Fitting a minibinder to a restriction enzyme domain

An exposed strand edge offers backbone hydrogen bonds, a greasy helix face offers surface to bury, and nearby charged residues need either water or a partner. A binder meets all three at this site on a bacterial Type I restriction enzyme R protein N-terminal domain-containing protein.

The target sequence: MAINTEKARSEMIITPILQEVRRKANYQISLFYGMDFNVDAERGLNGYCDFVISRSKEQLTINAPVMIIVEAKNENIKGGLGQYMAAMLAAQIFHEQEENEIKTIYGAVTTGDIWKFLKLEGTYLFIDLNNYYIKELNKIIGILYQGIQG

The starting minibinder, 69 residues long: RFFADFELVEEVDVDDDTYIMRFRNENAYLEVEIDEKKKVVKVRFVPLSASLKGKSRELTFPLVYRRFL

Modelled complex:
């Protein structure tokens, strides 16, 4: 088994962690993976997100507000930052289009084993000082749970 | 496919404080510049289509490091 592939990490490590966050939220949030997310085709802000968490029970389509975006990477967490920033911008535009007032979107770039957290709050980009490792699972879940609360 | 389709095509450690990544998909360049000295991140979308060349978008975000927990 190639545990180092993004798909393997997504299915075996990342998804179970995100489902635990959903369980802690009493299933009042939705988790999407492998879903189209199109907000501004003219500027190329349309596409496919690895994982999206919405504070909505809707399971078929992504509804506002989007609270967390997670990008899976095979290695180099820095290499995922661009895709993450694009997804966060798309989520803010989506909120504006939907007239949703949520201005904070949490994000993570992760290999499954290592998690780096960010958030876009208004016009500010916050980056967590720490990387978190899977042995610190309670902290990883804690930050994700913080993200769904806004 | 926008988010999954951007491929890192260039990565430059300009100096100890400045790091630039350029990504590309079939429709646009995405450039991310992290300036640790000025504490900003610039994100720039540049469409490849001639009809959209004047429609590039650049955003600058103040960058703040803190503990989330």
């Amino acid at each position: 088994m190639a545990i180092n592939t993004e798909k393997a990490r997504s299915e075996m490590i990342i998804t179970p962690i995100l489902q635990e966050v959903r369980r802690k939220a009493n299933y009042q949030i939705s988790l999407f993976y492998g879903m189209d997310f199109n907000v501004d085709a003219e500027r190329g802000l349309n596409g496919y997100c690895d994982f999206v968490i919405s504070r909505s029970k809707e399971q078929l389509t992504i509804n506002a507000p989007v609270m967390i975006i997670v990008e899976a990477k095979n290695e180099n967490i820095k290499g995922g930052l661009g895709q993450y920033m694009a997804a966060m911008l798309a989520a803010q535009i989506f909120h504006e289009q939907e007239e949703n007032e949520i201005k904070t979107i949490y994000g993570a770039v992760t290999t499954g084993d290592i998690w780096k957290f960010l958030k876009l709050e208004g016009t500010y980009l916050f980056i967590d000082l720490n990387n978190y490792y899977i042995k610190e699972l309670n902290k990883i879940i804690g930050i994700l749970y913080q993200g769904i609360q806004g | 496919r926008f988010f999954a389709d951007f491929e890192l095509v260039e990565e430059v450690d300009v100096d100890d404080d400045t790091y630039i990544m350029r990504f590309r998909n079939e429709n646009a360049y995405l450039e991310v510049e992290i300036d640790e000295k000025k504490k900003v991140v610039k994100v720039r979308f540049v469409p490849l289509s001639a009809s959209l060349k004047g429609k590039s978008r650049e955003l600058t975000f103040p960058l703040v490091y803190r503990r989330f927990l």

Nothing was measured in a lab; every structure and outcome here came from a computer prediction. Each step changed the incumbent, meaning the best design so far. Residues belong to the binder unless marked as the target's.

Step 1 made three loop changes, R1->W, F6->Y and F68->Y, which weakened predicted binding. R1 had rested on target Y48, F6 had made a backbone hydrogen bond to target Q83, and F68 had nestled among target Y106, F117, F126 and I143. The variant could not be placed reliably, so its contacts offered no explanation.

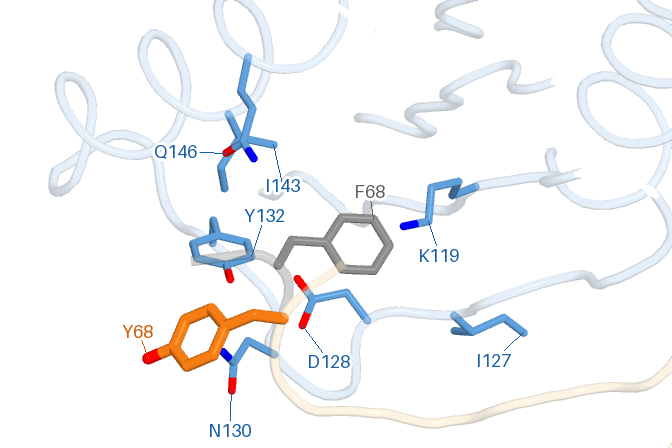
F68->Y near target K119, D128 and I143, with the old side chain gray, the new one orange and target residues blue. Throughout, dashed lines are the polar contacts of just the one model drawn; the text goes by what most predictions agree on, which may be fewer bonds.

Following R66->E in step 2, predicted binding was enhanced. On the binder's fifth strand, arginine had put a positive charge beside target K119. Glutamate formed a salt bridge there and kept the backbone bonds to target I127 and L129. The bridge did not persist in later models, so relief of repulsion may have mattered more. This design became the incumbent.

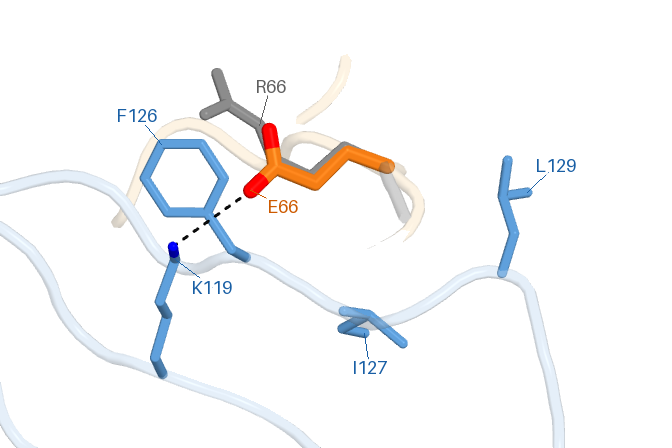
R66->E with target K119, F126, I127 and L129.

Introduced in step 3, P62->Y and L69->V produced a gain in predicted binding, and both were kept. Unlike proline, tyrosine has a backbone NH to donate, and position 62 added a backbone bond to target T123 beside the one to target L125. The terminal valine touched target Y132 as well as K139 and I143. Either change could have supplied the gain.

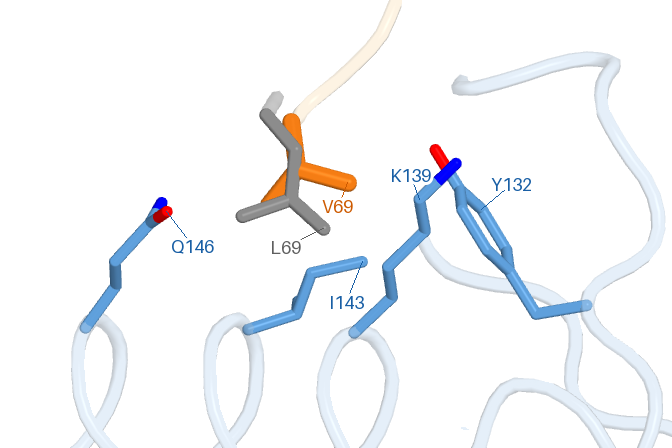
L69->V with target Y132, K139, I143 and Q146.

The F3->E and F23->H variant of step 4 roughly kept its predicted affinity, and the incumbent stayed. Histidine lay against target G82 as phenylalanine had. Glutamate, however, gave up F3's hydrophobic contacts, including target F37, L45 and A86, and found no lasting replacement. The contacts do not explain why that cost so little.

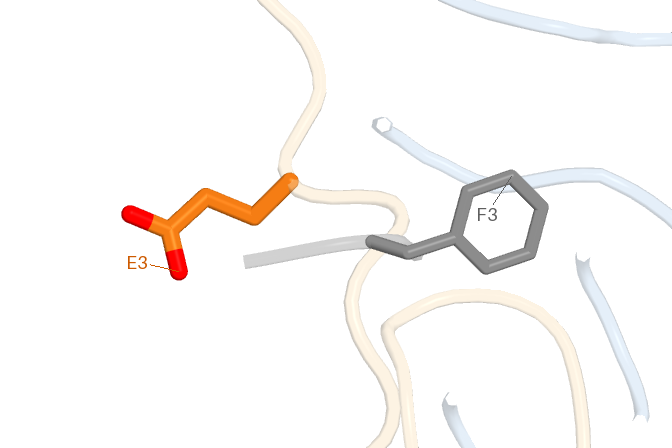
F3->E, with the old binder laid onto the new pose and no target residue near enough to draw.

In step 5, F6->Y and Y62->F weakened modelled binding. Loop position 6 traded packing against target G44 and A86 for a hydrogen bond to that glycine's backbone, while position 62 kept its contacts. This suggests a poor trade in the loop, though neither change was tested alone.

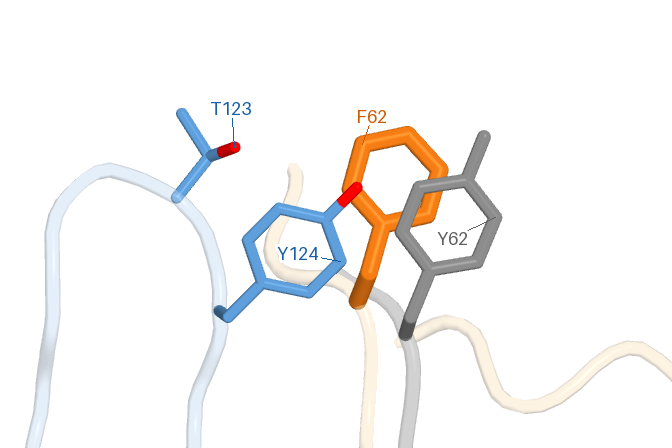
Y62->F with target T123 and Y124.

After F45->T, Y62->T and E66->G in step 6, computed binding was sharply reduced. On the fourth strand, the small threonine only grazed target L45 and L89, which the binder's F45 had covered. Positions 62 and 66 still paired with the target backbone, but glycine lost the contact with target F126. Lost packing and a floppier strand are both plausible causes.

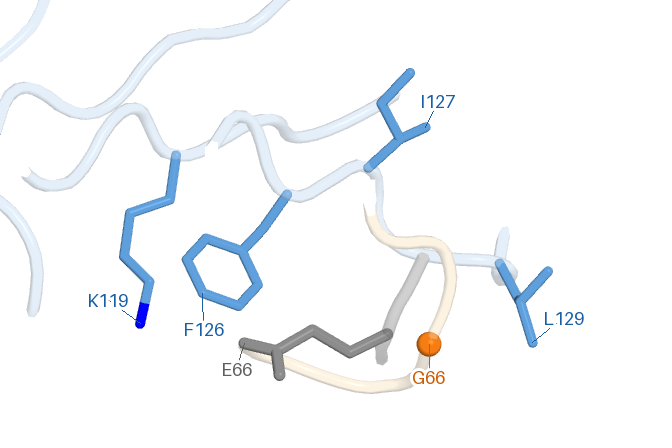
E66->G with target K119, F126, I127 and L129.

Put into the incumbent at step 7, F61->Y, Y65->Q and E66->H produced a large predicted loss. Y61 hydrogen-bonded to target Q92 but left target M85 and L89. Q65 lost the tyrosine's contacts with target K78 and I127, while H66 kept those of glutamate. The new polar bond apparently could not repay the lost packing.

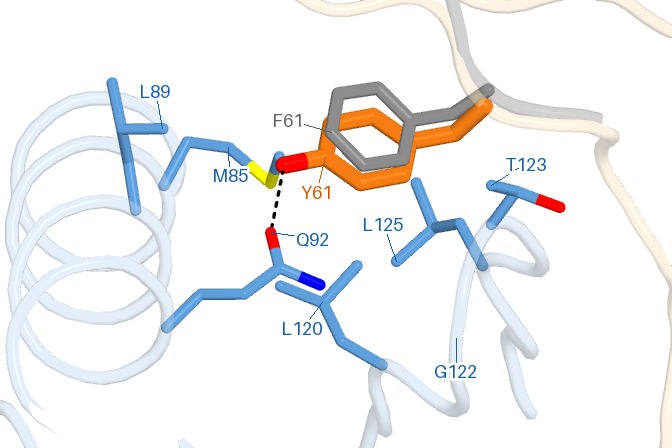
F61->Y with target M85, L89, Q92 and L120.

The step 8 variant, R57->D with V64->M, lost predicted affinity. Aspartate turned a like-charge encounter with target R43 into a salt bridge, and methionine reached target Y124 while retaining valine's contacts. Both fifth-strand changes looked reasonable, and the contacts leave the loss unexplained.

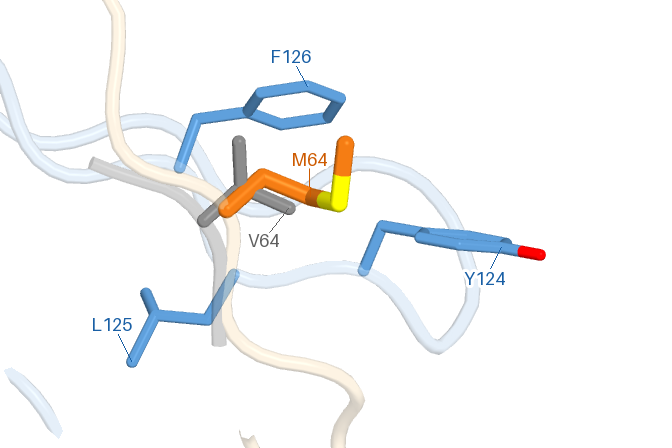
V64->M with target Y124, L125 and F126.

Step 9 combined F23->H, F61->S and F68->Y, and greatly weakened predicted binding. No trustworthy arrangement of the complex emerged. Serine would be too small to replace F61 against target M85, L89 and L120, and tyrosine would bring a hydroxyl into the largely hydrophobic surroundings of F68. Those seem likelier causes than H23, which had been tolerated in step 4.

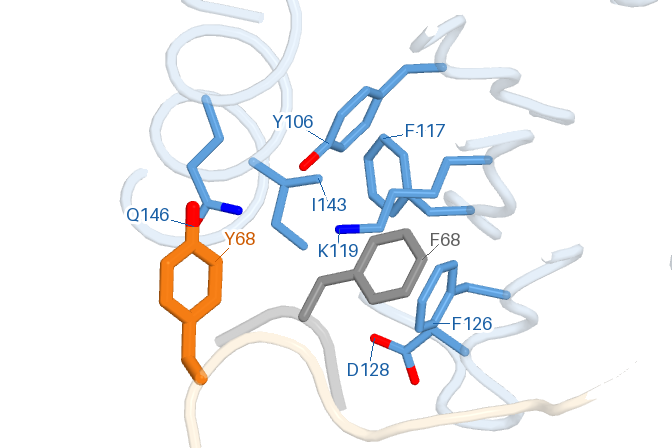
F68->Y, with the variant laid onto the earlier design's pose, near target Y106, F117, F126 and I143.

Following Y62->V, V64->W and V69->I in step 10, modelled binding was much reduced. Positions 62 and 64 kept their backbone bonds and their packing on target Y124 and F126, and isoleucine added target G142. Elsewhere, F61 lost target L89 and F3 lost target A90. Extra bulk may have shifted the fit, but the local contacts showed no clear fault.

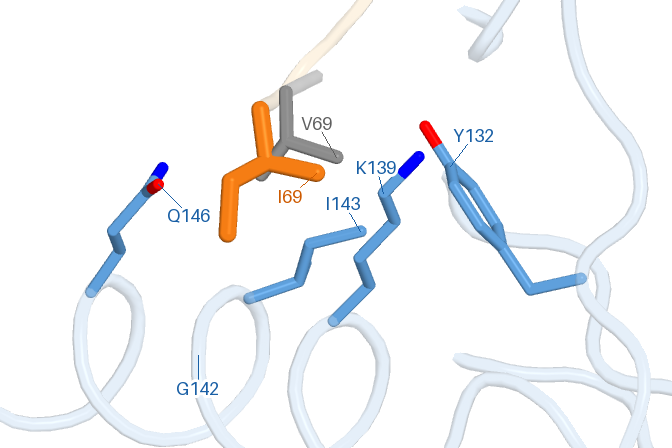
V69->I with target Y132, K139, G142 and I143.

Made together in step 11, F2->M, L63->K and F68->Y produced a steep drop in predicted binding, and the model could not settle on a placement. F2 had only brushed target Y48, whereas L63 had lain on target L125 and I127, an unwelcoming surface for lysine's charge. As in steps 1 and 9, Y68 accompanied an uncertain complex, which cast suspicion on it without isolating its effect.

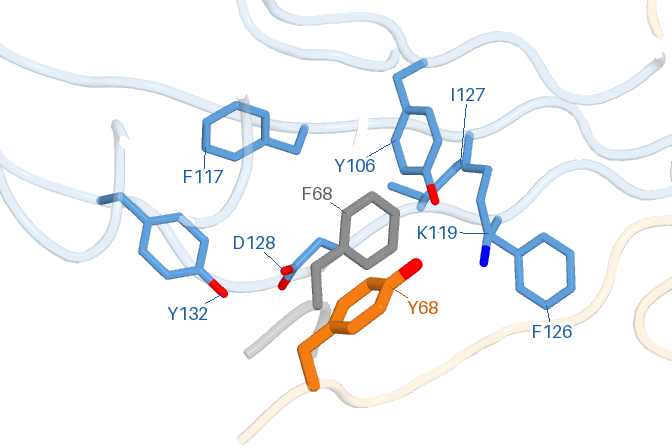
F68->Y with target Y106, F117, F126 and D128.

The F45->Q variant of step 12 lost predicted affinity. Glutamine hydrogen-bonded to target R43 but abandoned target L45 and L89, and F61 also slipped off the latter. Together with the threonine in step 6, this lone change suggested that the two leucines are better met by a large hydrophobic side chain.

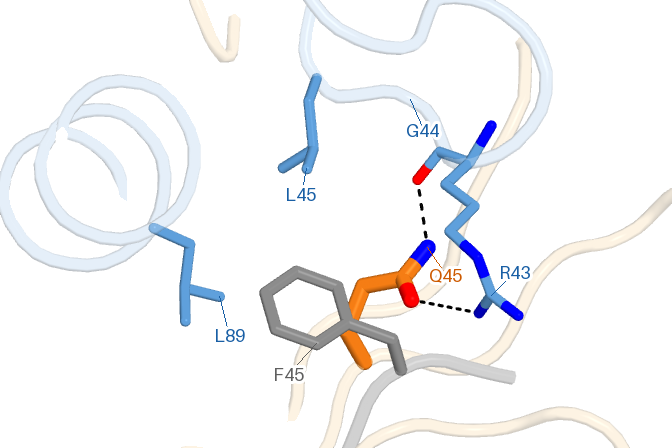
F45->Q with target R43, G44, L45 and L89.

In step 13, E36->L and P47->V weakened computed binding substantially. Leucine erased a salt bridge from a binder loop to target K78 and made no stable contact of its own. Position 47, on the fourth strand, went from skimming target E42 to skimming target R43 and G44. The missing charge pair may have mattered, as may the loss of proline's rigidity.

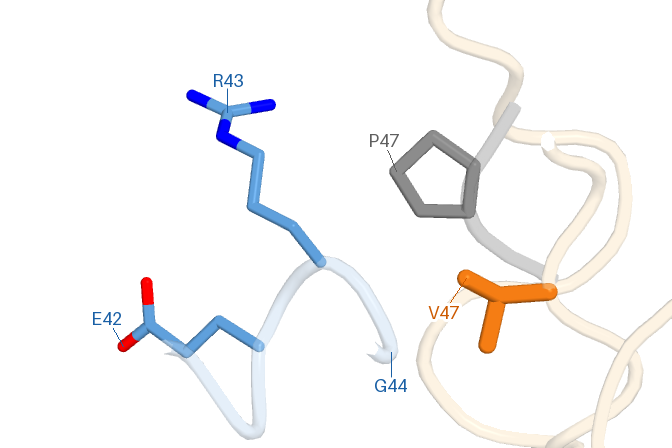
P47->V with target E42, R43 and G44.

After E36->D and Y65->L in step 14, predicted binding was reduced. Aspartate kept the charge but lost the bridge to target K78, presumably for lack of reach. Leucine still covered target I127 and L129, but lacked tyrosine's hydrogen bond and packing with that same lysine. Both changes thus withdrew a partner from one target residue.

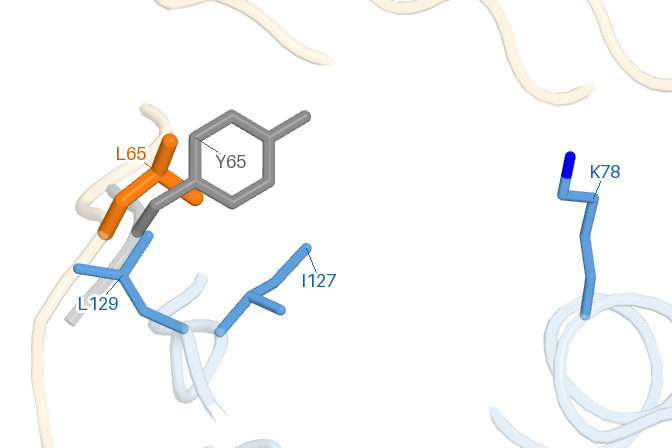
Y65->L with target K78, I127 and L129.

Introduced alone in step 15, A28->H produced a loss in modelled binding. The third-strand alanine had scarcely met target R43 and G44. Histidine pressed against both and hydrogen-bonded to the backbone of target E42. Crowding this loop, or shielding polar groups from water, may have cost more than the contacts returned.

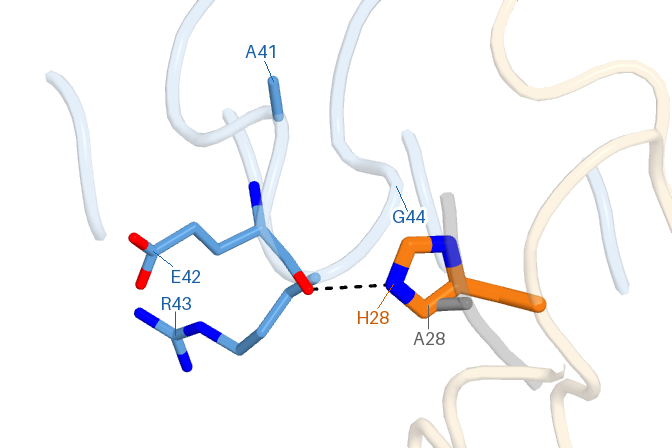
A28->H with target A41, E42, R43 and G44.

The F2->P, L59->Y and Y62->K variant of step 16 gained predicted affinity and became the incumbent. Proline settled against target Y48, and neighboring R1 gained hydrogen bonds to target N46 and Y48. Y59 kept leucine's contact with target L89, while K62 preserved the strand pairing and the contact with target Y124. A better-ordered N-terminal loop is one possible reason, though the three changes cannot be separated.

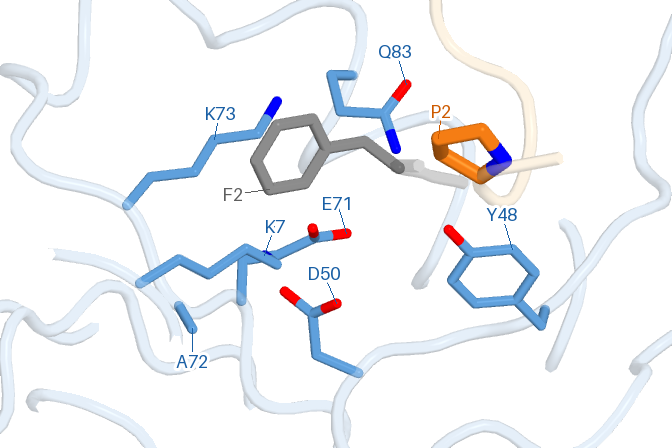
F2->P with target Y48, D50, K73 and Q83.

That design was the best overall, with a confidently modelled interface and far better predicted binding than the start. It carried F2->P, L59->Y, P62->K (by way of tyrosine), R66->E and L69->V.

Its sequence: RPFADFELVEEVDVDDDTYIMRFRNENAYLEVEIDEKKKVVKVRFVPLSASLKGKSREYTFKLVYERFV

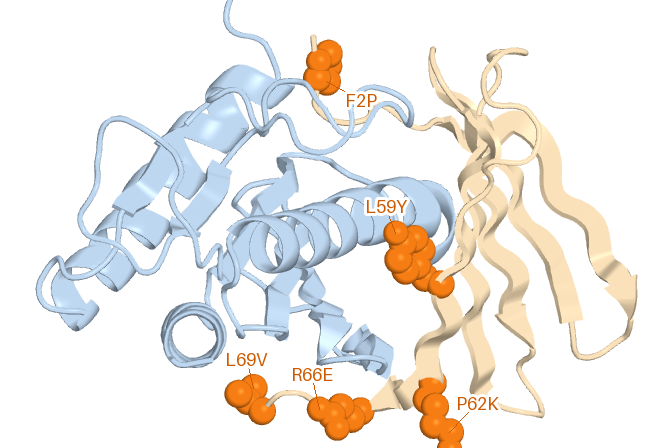
The whole final complex, with the target pale blue, the binder pale orange and side chains that differ from the start as orange spheres.

For this target, the predictions favored a binder strand whose positions 62, 64 and 66 pair with the target backbone from T123 to L129. Position 62 seemed to want a backbone NH, with tyrosine and lysine both appearing in improved designs, and position 66 did better with glutamate than arginine beside target K119. Around that strand they favored hydrophobic cover: F45 on target L45 and L89, F61 on target M85 and L120, L63 on target L125 and I127, and F68 among target Y106, F117 and F126, with valine following at 69. They also favored keeping E36 and Y65, although their contacts with target K78 were absent from the final model.

The predictions disfavored swapping those hydrophobic side chains for polar ones, even by a single hydroxyl, though most of that evidence came from combined changes and the F3 and F23 pair proved tolerant. They also disfavored histidine in place of the small A28. An added hydrogen bond or salt bridge with the target loop around R43 was not enough to improve a design, especially when hydrophobic packing was given up to make it.